# Designing a minibinder against a bacterial thioredoxin family protein

A tryptophan sits in a loop just ahead of a pair of cysteines in the target, a thioredoxin family protein from an Acidobacteriota bacterium. It marks the site facing a 64-residue, two-helix minibinder.

Target sequence: MRTTRIVAAVLMLISGLAIAQQAQPFSKDQVSSKLRELYPDNADAKKEIAEALDAAAKDHKHLLLVFGANWCFDCFALDYRFHQPAIQPIVDKNYHVLHVDIGRNDKNQDLVKKYNIPIEKGIPSLAVLDSKGHTLYTTGEFESARSTDPQVIVKFLDTWKPKQS

Starting binder: GFTDGMTKEEREKFRDFFEEYLEEAEQQAAENGPMTEEERAYYEQMKAYYEALEAEEAERKAAQ

The two are predicted to dock like this:
Amino acid sequence: MRTTRIVAAVLMLISGLAIAQQAQPFSKDQVSSKLRELYPDNADAKKEIAEALDAAAKDHKHLLLVFGANWCFDCFALDYRFHQPAIQPIVDKNYHVLHVDIGRNDKNQDLVKKYNIPIEKGIPSLAVLDSKGHTLYTTGEFESARSTDPQVIVKFLDTWKPKQS
Amino acid sequence: GFTDGMTKEEREKFRDFFEEYLEEAEQQAAENGPMTEEERAYYEQMKAYYEALEAEEAERKAAQ
């Protein structure tokens, strides 16, 4: 019983670990708030993209734009995939991921046009940018991310990551 | 709630996703041993999302 608590290094991975021992169910309001955080209503996408490009230049990463919405289950499913143990290290090492809300095709449509985002093929729709803001790739191929073979996602991330040196 | 403004089809897709994830995680724990603390934290988060969805559906039915 006490020996199972020596996994102290895991405490950093589970921010609420101090409360996890006697897990209380999240209230409905807490869960609803967390679910809607993927595409925040008040985000300034142009400002966030500019800041992410600056960060990507400093740490030698690419920017991965994920166009979607909080009603979109595949957008949520893709984010889940990016947090799986086999995939998350590749994402964290190589990309700044930024979610861009399109609402019901009524938000950020100027950015959809600017980056030639294929939202007509479904969402999530992605763009990979280098740190100078050049579009390297766009795709709608993850609109069924729930059923996508994880190796397809790994191959996509490996293909478009920054080149070493 | 988080399902406000979703169609019935969209809500069904979320339900199916959470159910499949929860079933798969529980099966892995039964076959491969107890979840790590990281795995358990993520499982509890997904379970909370599923329960919130179900509660919102129950409220929606009660309001009809």

All structures and binding effects here come from computer modelling, not laboratory measurement. Each step makes substitutions in the working design, the best binder so far. Target residues are labelled as such; all others are the binder's.

## 1. F14M

F14, in the first helix, packs against target W71, C72, F73 and F76. How does F14M affect affinity?

Prediction: Affinity increases greatly, and F14M is kept. M14 retains target W71, F73 and F76 as the binder shifts, and hydrogen bonds form from E24 to target Y80 and from Y42 to target D79. Flexible methionine may fit this aromatic cluster more easily than a rigid ring.

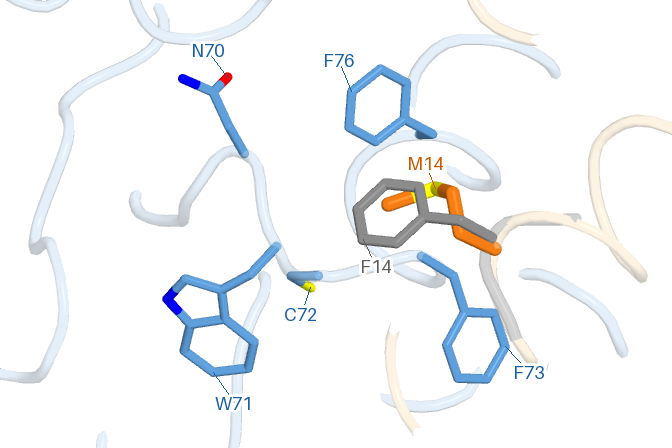
F14M beside target W71, C72, F73 and F76, with the old side chain overlaid in gray, the new one orange and target residues blue. These views use one predicted model apiece and draw its polar contacts as dashes; the discussion ignores those that don't recur across predictions.

## 2. Y49F, E54Q, E59D

In the second helix, Y49 packs on target L35 and F76 and hydrogen-bonds to the backbone of target R36 and L38. E54 has no steady partner, and E59 forms a salt bridge with target K28. Is the binder worse after Y49F, E54Q and E59D?

Prediction: Yes, it binds far worse, with no reliable placement on the target. Losing the tyrosine hydroxyl or shortening the acid could each be responsible.

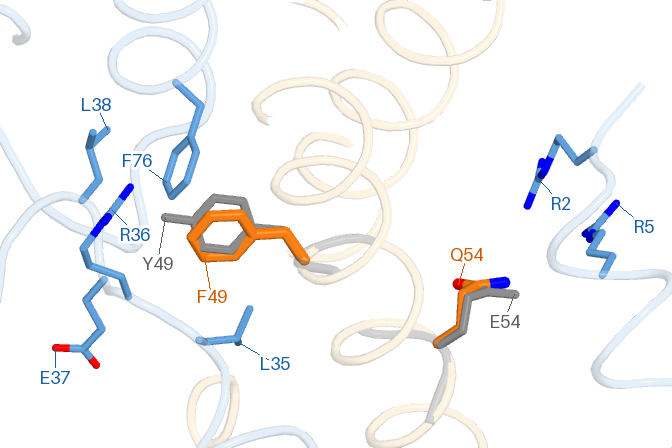
Y49F and E54Q overlaid on the earlier pose, with target L35, R36, L38 and F76.

## 3. E12A, A25K

Neither E12 nor A25, both in the first helix, steadily touches the target. True or false: E12A with A25K would cost some binding?

Prediction: True, much binding is lost, and no dependable complex emerges. The contacts do not explain why.

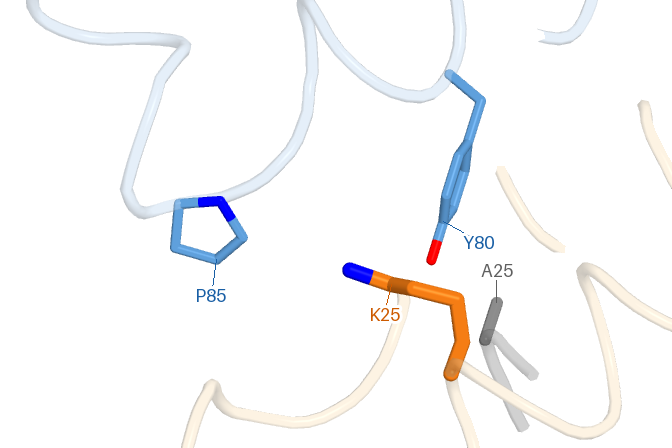
A25K with target Y80 and P85.

## 4. G5S, E24D

G5, in the opening loop, hydrogen-bonds through its backbone to target R104, while E24 bonds to target Y80. Suppose G5S and E24D were introduced: what would happen to binding?

Prediction: Probably little change, so the working design stays. S5 preserves the backbone bond, which needs no particular side chain. The shorter D24 only grazes target Y80, suggesting that E24's bond is dispensable.

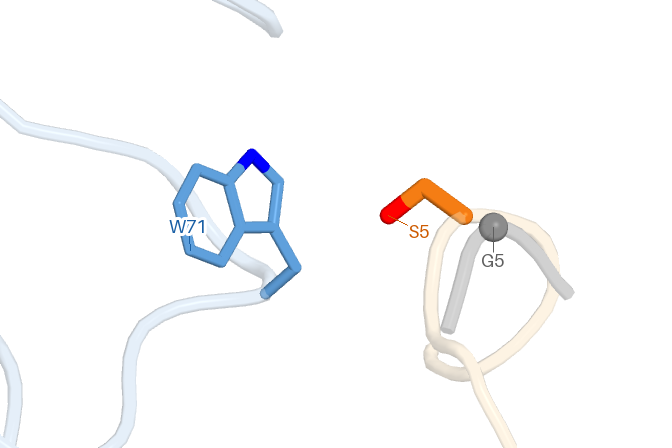
G5S near target W71.

## 5. D16E, E24D, Y49H

D16, in the first helix, has no steady partner. E24 bonds to target Y80, and Y49 sits against the target's L35–L38 loop and F76. Do D16E, E24D and Y49H render the binder less effective?

Prediction: No, it binds more effectively, and all three are kept. H49 still packs on target L35 and F76, and Q45 gains a bond to the backbone of target R36. E16 just reaches target R146, while D24 loses steady contact. A compact polar ring may suit this loop, though no substitution can take sole credit.

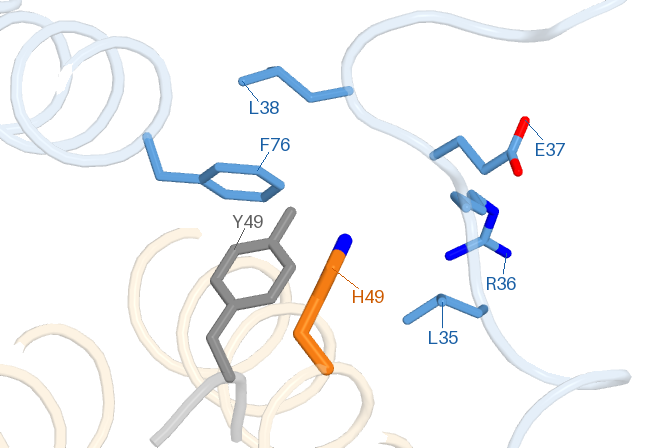
Y49H with target L35, R36, E37, L38 and F76.

## 6. K13Q

K13, in the first helix, lies against target F73. What does K13Q do to affinity?

Prediction: There is no discernible effect, and K13 stays. The binder shifts, but Q13 covers the same ring, so the contact probably depends more on the side chain's carbon atoms than on its charge.

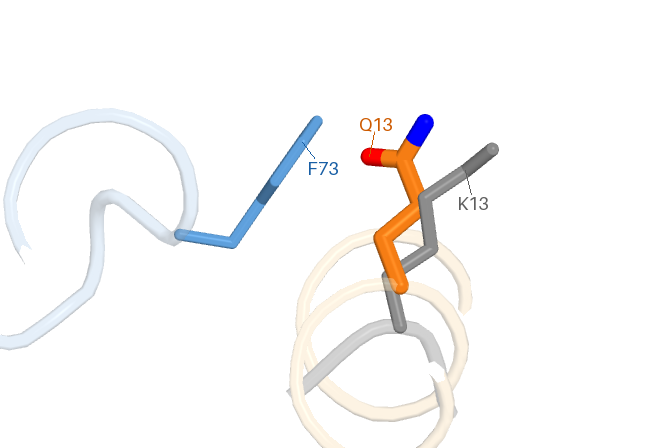
K13Q beside target F73.

## 7. G1W

G1, at the binder's amino terminus, brushes target K28. Does G1W make this a worse binder than the working design?

Prediction: Yes, it binds worse. W1 packs on target K28, while F2 gains target N70 and H49 gains target E37. These added contacts do not account for the decline.

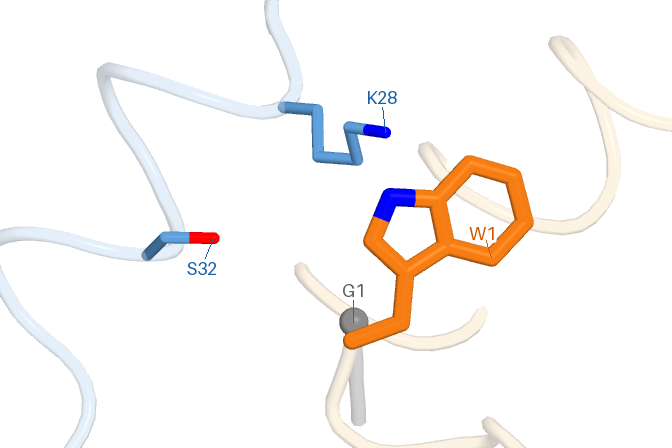
G1W with target K28 and S32.

## 8. E56W

E56, in the second helix, rests against target K28. True or false: E56W would sacrifice some binding?

Prediction: True, binding is lost. W56 finds no steady partner, and the binder shifts, with G1 and F2 forming backbone bonds to target D41 and E37. An acid probably suits the neighboring lysine better than a bulky, neutral ring.

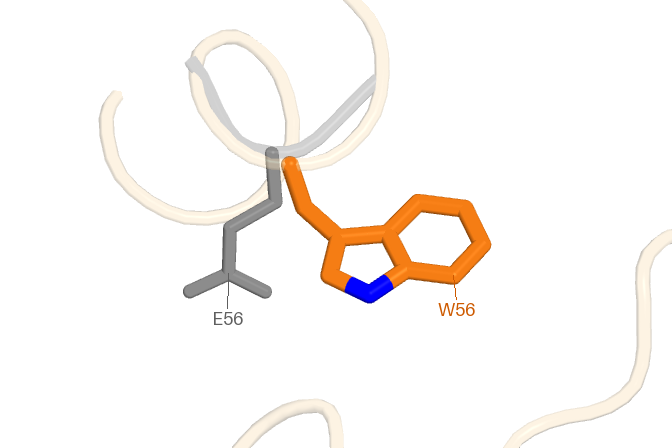
E56W, with the old binder overlaid on the new pose.

## 9. Y21F, A25K

Y21 packs on target Y80, while A25, one helical turn along, has no steady contact. What would happen to binding with Y21F and A25K?

Prediction: It would likely improve, and both are carried forward. F21 keeps the ring contact, K25 and D24 also pack on target Y80, and Q28 hydrogen-bonds to it. Enclosing this tyrosine more fully may explain the gain. A25K's presence here suggests that E12A, or the pairing, caused the predicted loss in step 3.

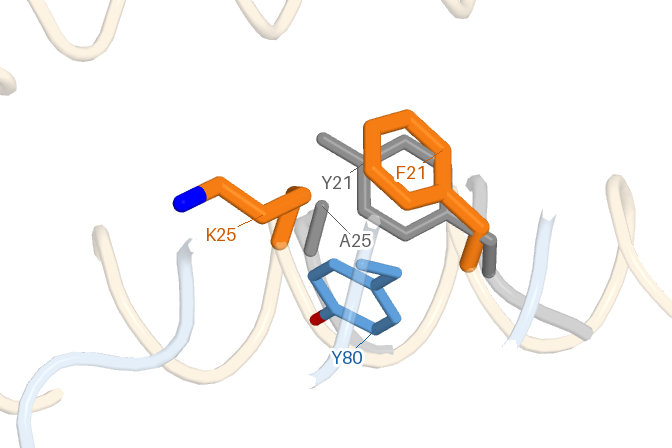
Y21F and A25K beside target Y80.

## 10. E20P, E26R

In the first helix, E20 forms a salt bridge with target R146, and E26 has no steady partner. Do E20P and E26R make the binder less effective?

Prediction: Yes, far less effective, with no convincing bound arrangement. Proline removes the charge and tends to break helices, making it the likelier cause, though E26R may contribute.

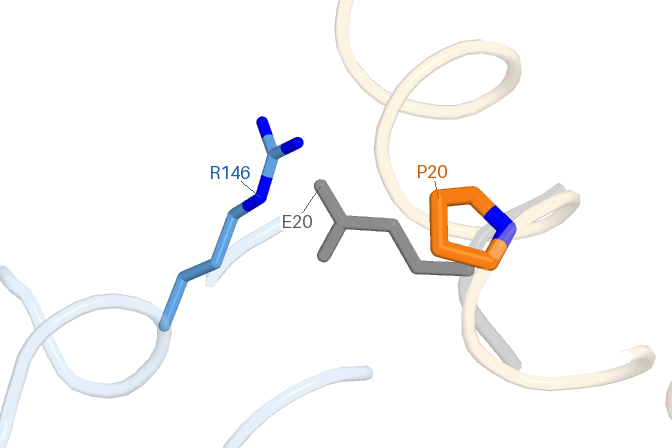
E20P overlaid on the earlier pose, near target R146.

## 11. K47R

K47, in the second helix, makes no lasting target contact. What effect does K47R have on affinity?

Prediction: Affinity decreases sharply. R47 bonds to the backbone of target Q24 and packs on target F26, but the binder shifts. F2 leaves target L35, K25 leaves target Y80, and a salt bridge between E16 and target R146 disappears. The new attachment may pull the binder away from more valuable ones.

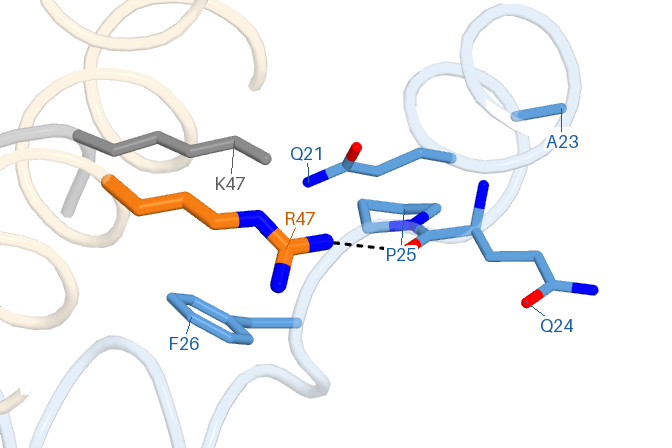
K47R with target Q24, P25 and F26.

## 12. F21L, Q28N

F21 packs on target Y80, and Q28 hydrogen-bonds to it. Is the binder worse with F21L and Q28N?

Prediction: Yes, it binds much worse. L21 still meets target Y80, but N28 has no steady contact. The binder shifts, parting F17 from target Y80, M14 from target W71 and E16 from target R146. Both replacements are smaller, and either may leave the tyrosine poorly supported.

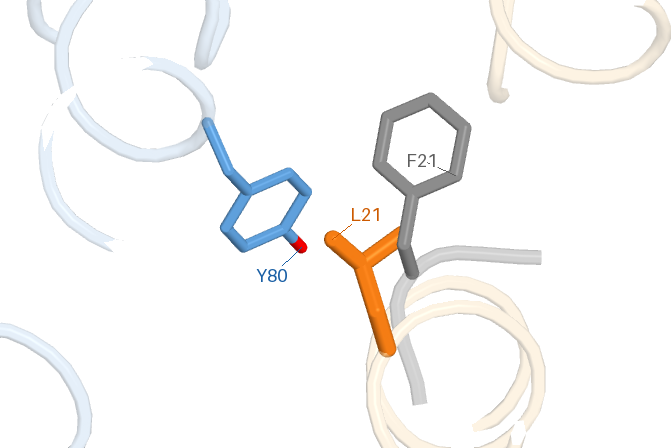
F21L beside target Y80.

## 13. E10Q, M14A, F18Y

E10 packs on target W71 and pairs with target R104. M14 sits among target W71, F73 and F76, and F18 also touches target F76. True or false: E10Q, M14A and F18Y would cost binding?

Prediction: True, the loss is large. The binder adopts a different pose, with Q10 on target S147, Y18 bonded to target R146, and A14 grazing both. Removing a salt bridge, shrinking a nonpolar anchor and adding a hydroxyl could each dislodge the helix.

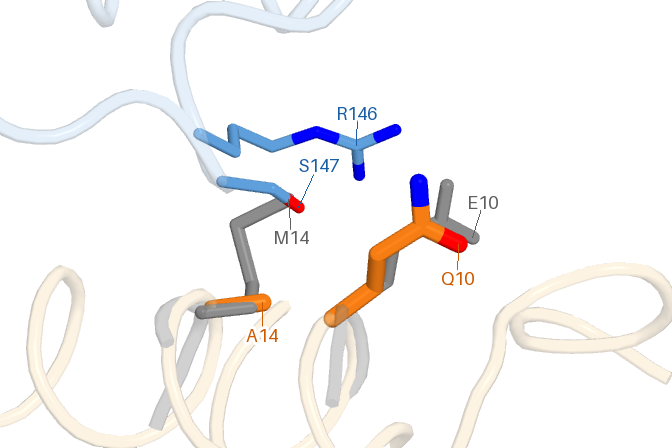
M14A and E10Q near target R146 and S147, with the old binder overlaid on the new pose.

## 14. E56L, E59D

E56 packs on target K28, and E59 forms a salt bridge with it. How would binding respond to E56L and E59D?

Prediction: It would probably weaken greatly. L56 has no steady contact and D59 scarcely reaches target K28. Farther away, D24 and Q28 release target Y80. Together with step 8, this suggests that the lysine favors long, acidic partners.

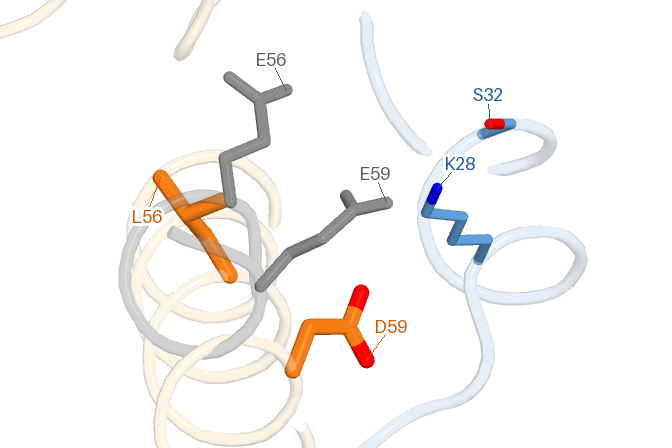
E56L and E59D with target K28 and S32.

## 15. H49F, E51K

H49 now packs on target L35, E37 and F76 and bonds to the backbone of target L38. Nearby E51 touches target F26. Do H49F and E51K leave the binder less effective?

Prediction: Yes, much less effective. K51 keeps its contact, but the binder shifts and F49 lies against target V31, K34 and L35. Phenylalanine cannot hydrogen-bond to the loop, a plausible cause here and in step 2, although neither step isolates it.

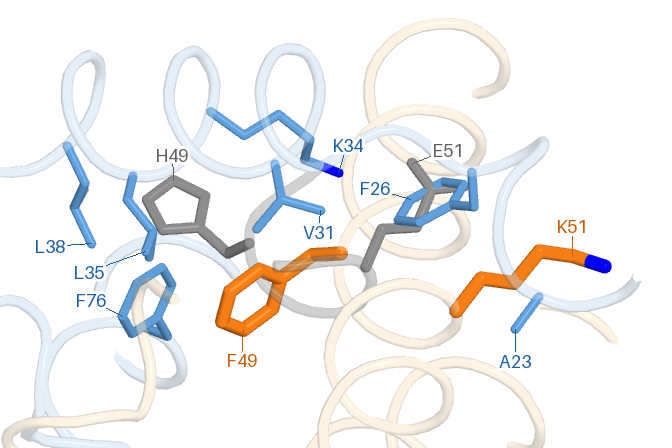
H49F and E51K with target F26, V31, K34, L35 and F76.

## 16. F21M

F21 rests its ring against target Y80. How does affinity change with F21M?

Prediction: Affinity decreases steeply. M21 still touches target Y80, but F17 and D24 no longer do, and E16 loses its salt bridge to target R146. As with leucine, a nonpolar chain seems a poor substitute for a flat aromatic ring here.

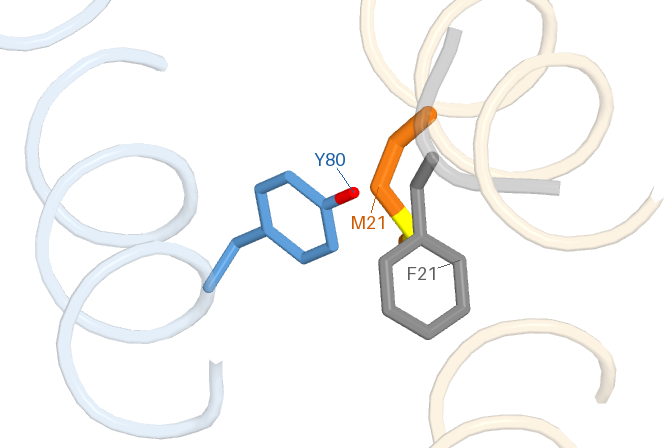
F21M beside target Y80.

## 17. Q28S

Q28, late in the first helix, hydrogen-bonds to target Y80. Is the binder worse after Q28S?

Prediction: Yes, it binds far worse, and its position on the target becomes uncertain. Serine, like asparagine, is probably too short to reach the tyrosine.

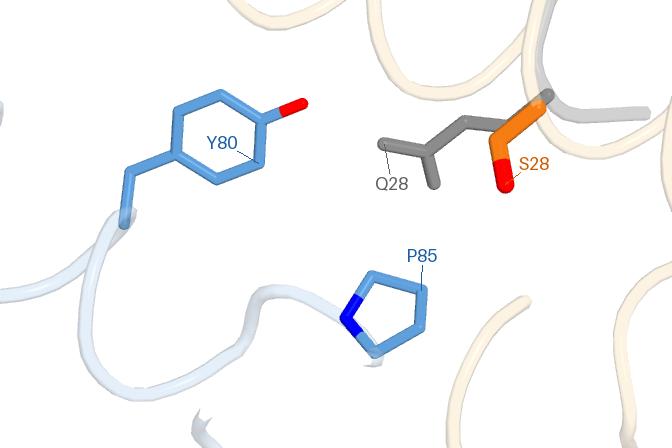
Q28S overlaid on the earlier pose, with target Y80 and P85.

## 18. M6P

M6, in the opening loop, packs against target W71. True or false: M6P would give up some binding?

Prediction: True, a great deal is lost, and no credible pose is found. Proline may both uncover the tryptophan and distort the loop that presents G5 to target R104.

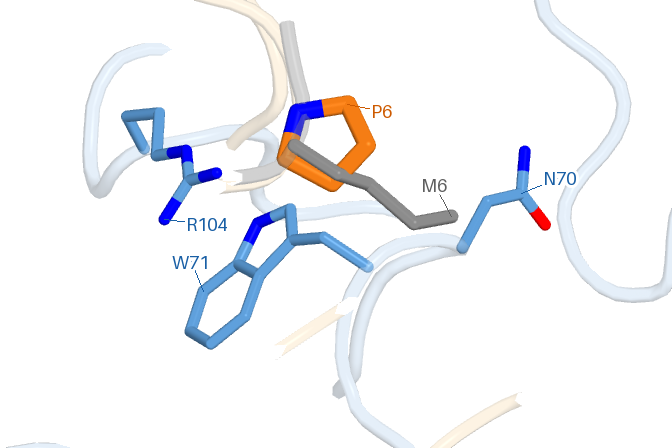
M6P overlaid on the earlier pose, with target N70, W71 and R104.

## 19. M14L, Q28E, P34E

M14 packs on target W71, F73 and F76, and Q28 bonds to target Y80. P34, between the helices, has no steady partner. Suppose M14L, Q28E and P34E were introduced: what would happen to binding?

Prediction: Probably little change, and the working design stays. L14 meets the same rings, E34 remains free, and E28 only skims target Y80. Leucine appears to fill methionine's role, while at position 28 length may matter more than the hydrogen bond itself.

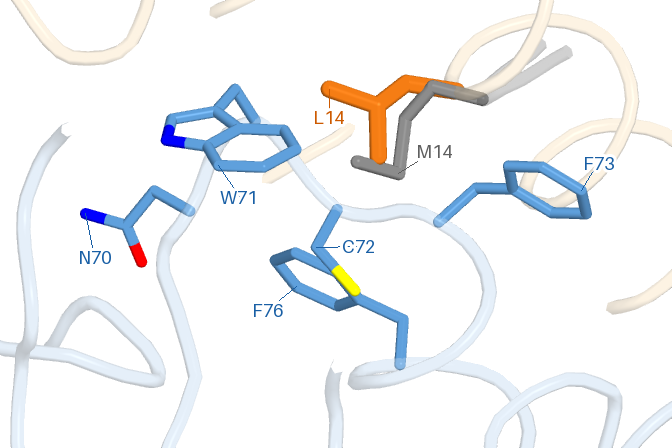
M14L with target W71, C72, F73 and F76.

## The resulting design

The best design overall comes from step 9 and carries F14M, D16E, Y21F, E24D, A25K and Y49H. It is predicted to bind far better than the starting binder, with a confidently modelled interface.

Final binder: GFTDGMTKEEREKMREFFEEFLEDKEQQAAENGPMTEEERAYYEQMKAHYEALEAEEAERKAAQ

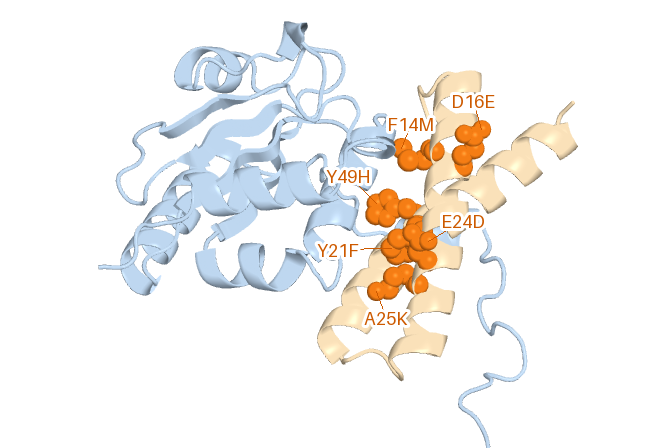
The whole final complex, with the target pale blue, the binder pale orange and side chains that differ from the start as orange spheres.

## What does this target want from a binder?

The predictions favor nonpolar cover for target W71, F73 and F76: methionine or leucine at position 14, supported by F2, M6, F17, F18 and M46. Around target Y80, they favor an aromatic ring at 21 and a long polar side chain at 28, alongside K25 and Y42. At 49, a ring able to hydrogen-bond, such as histidine, appears to suit the target's L35–L38 loop.

Glutamates meet the target's surrounding positive charges: E10 at target R104, E16 and E20 at target R146, and E56 and E59 at target K28. Most were changed only in combination, so their individual worth is less certain.

The predictions disfavor proline in the contacting loop or helix, shorter side chains at 28, nonaromatic ones at 21, hydrophobic ones at 56, tryptophan at 1 and arginine at 47. An added contact does not ensure stronger predicted binding, especially when it displaces existing ones.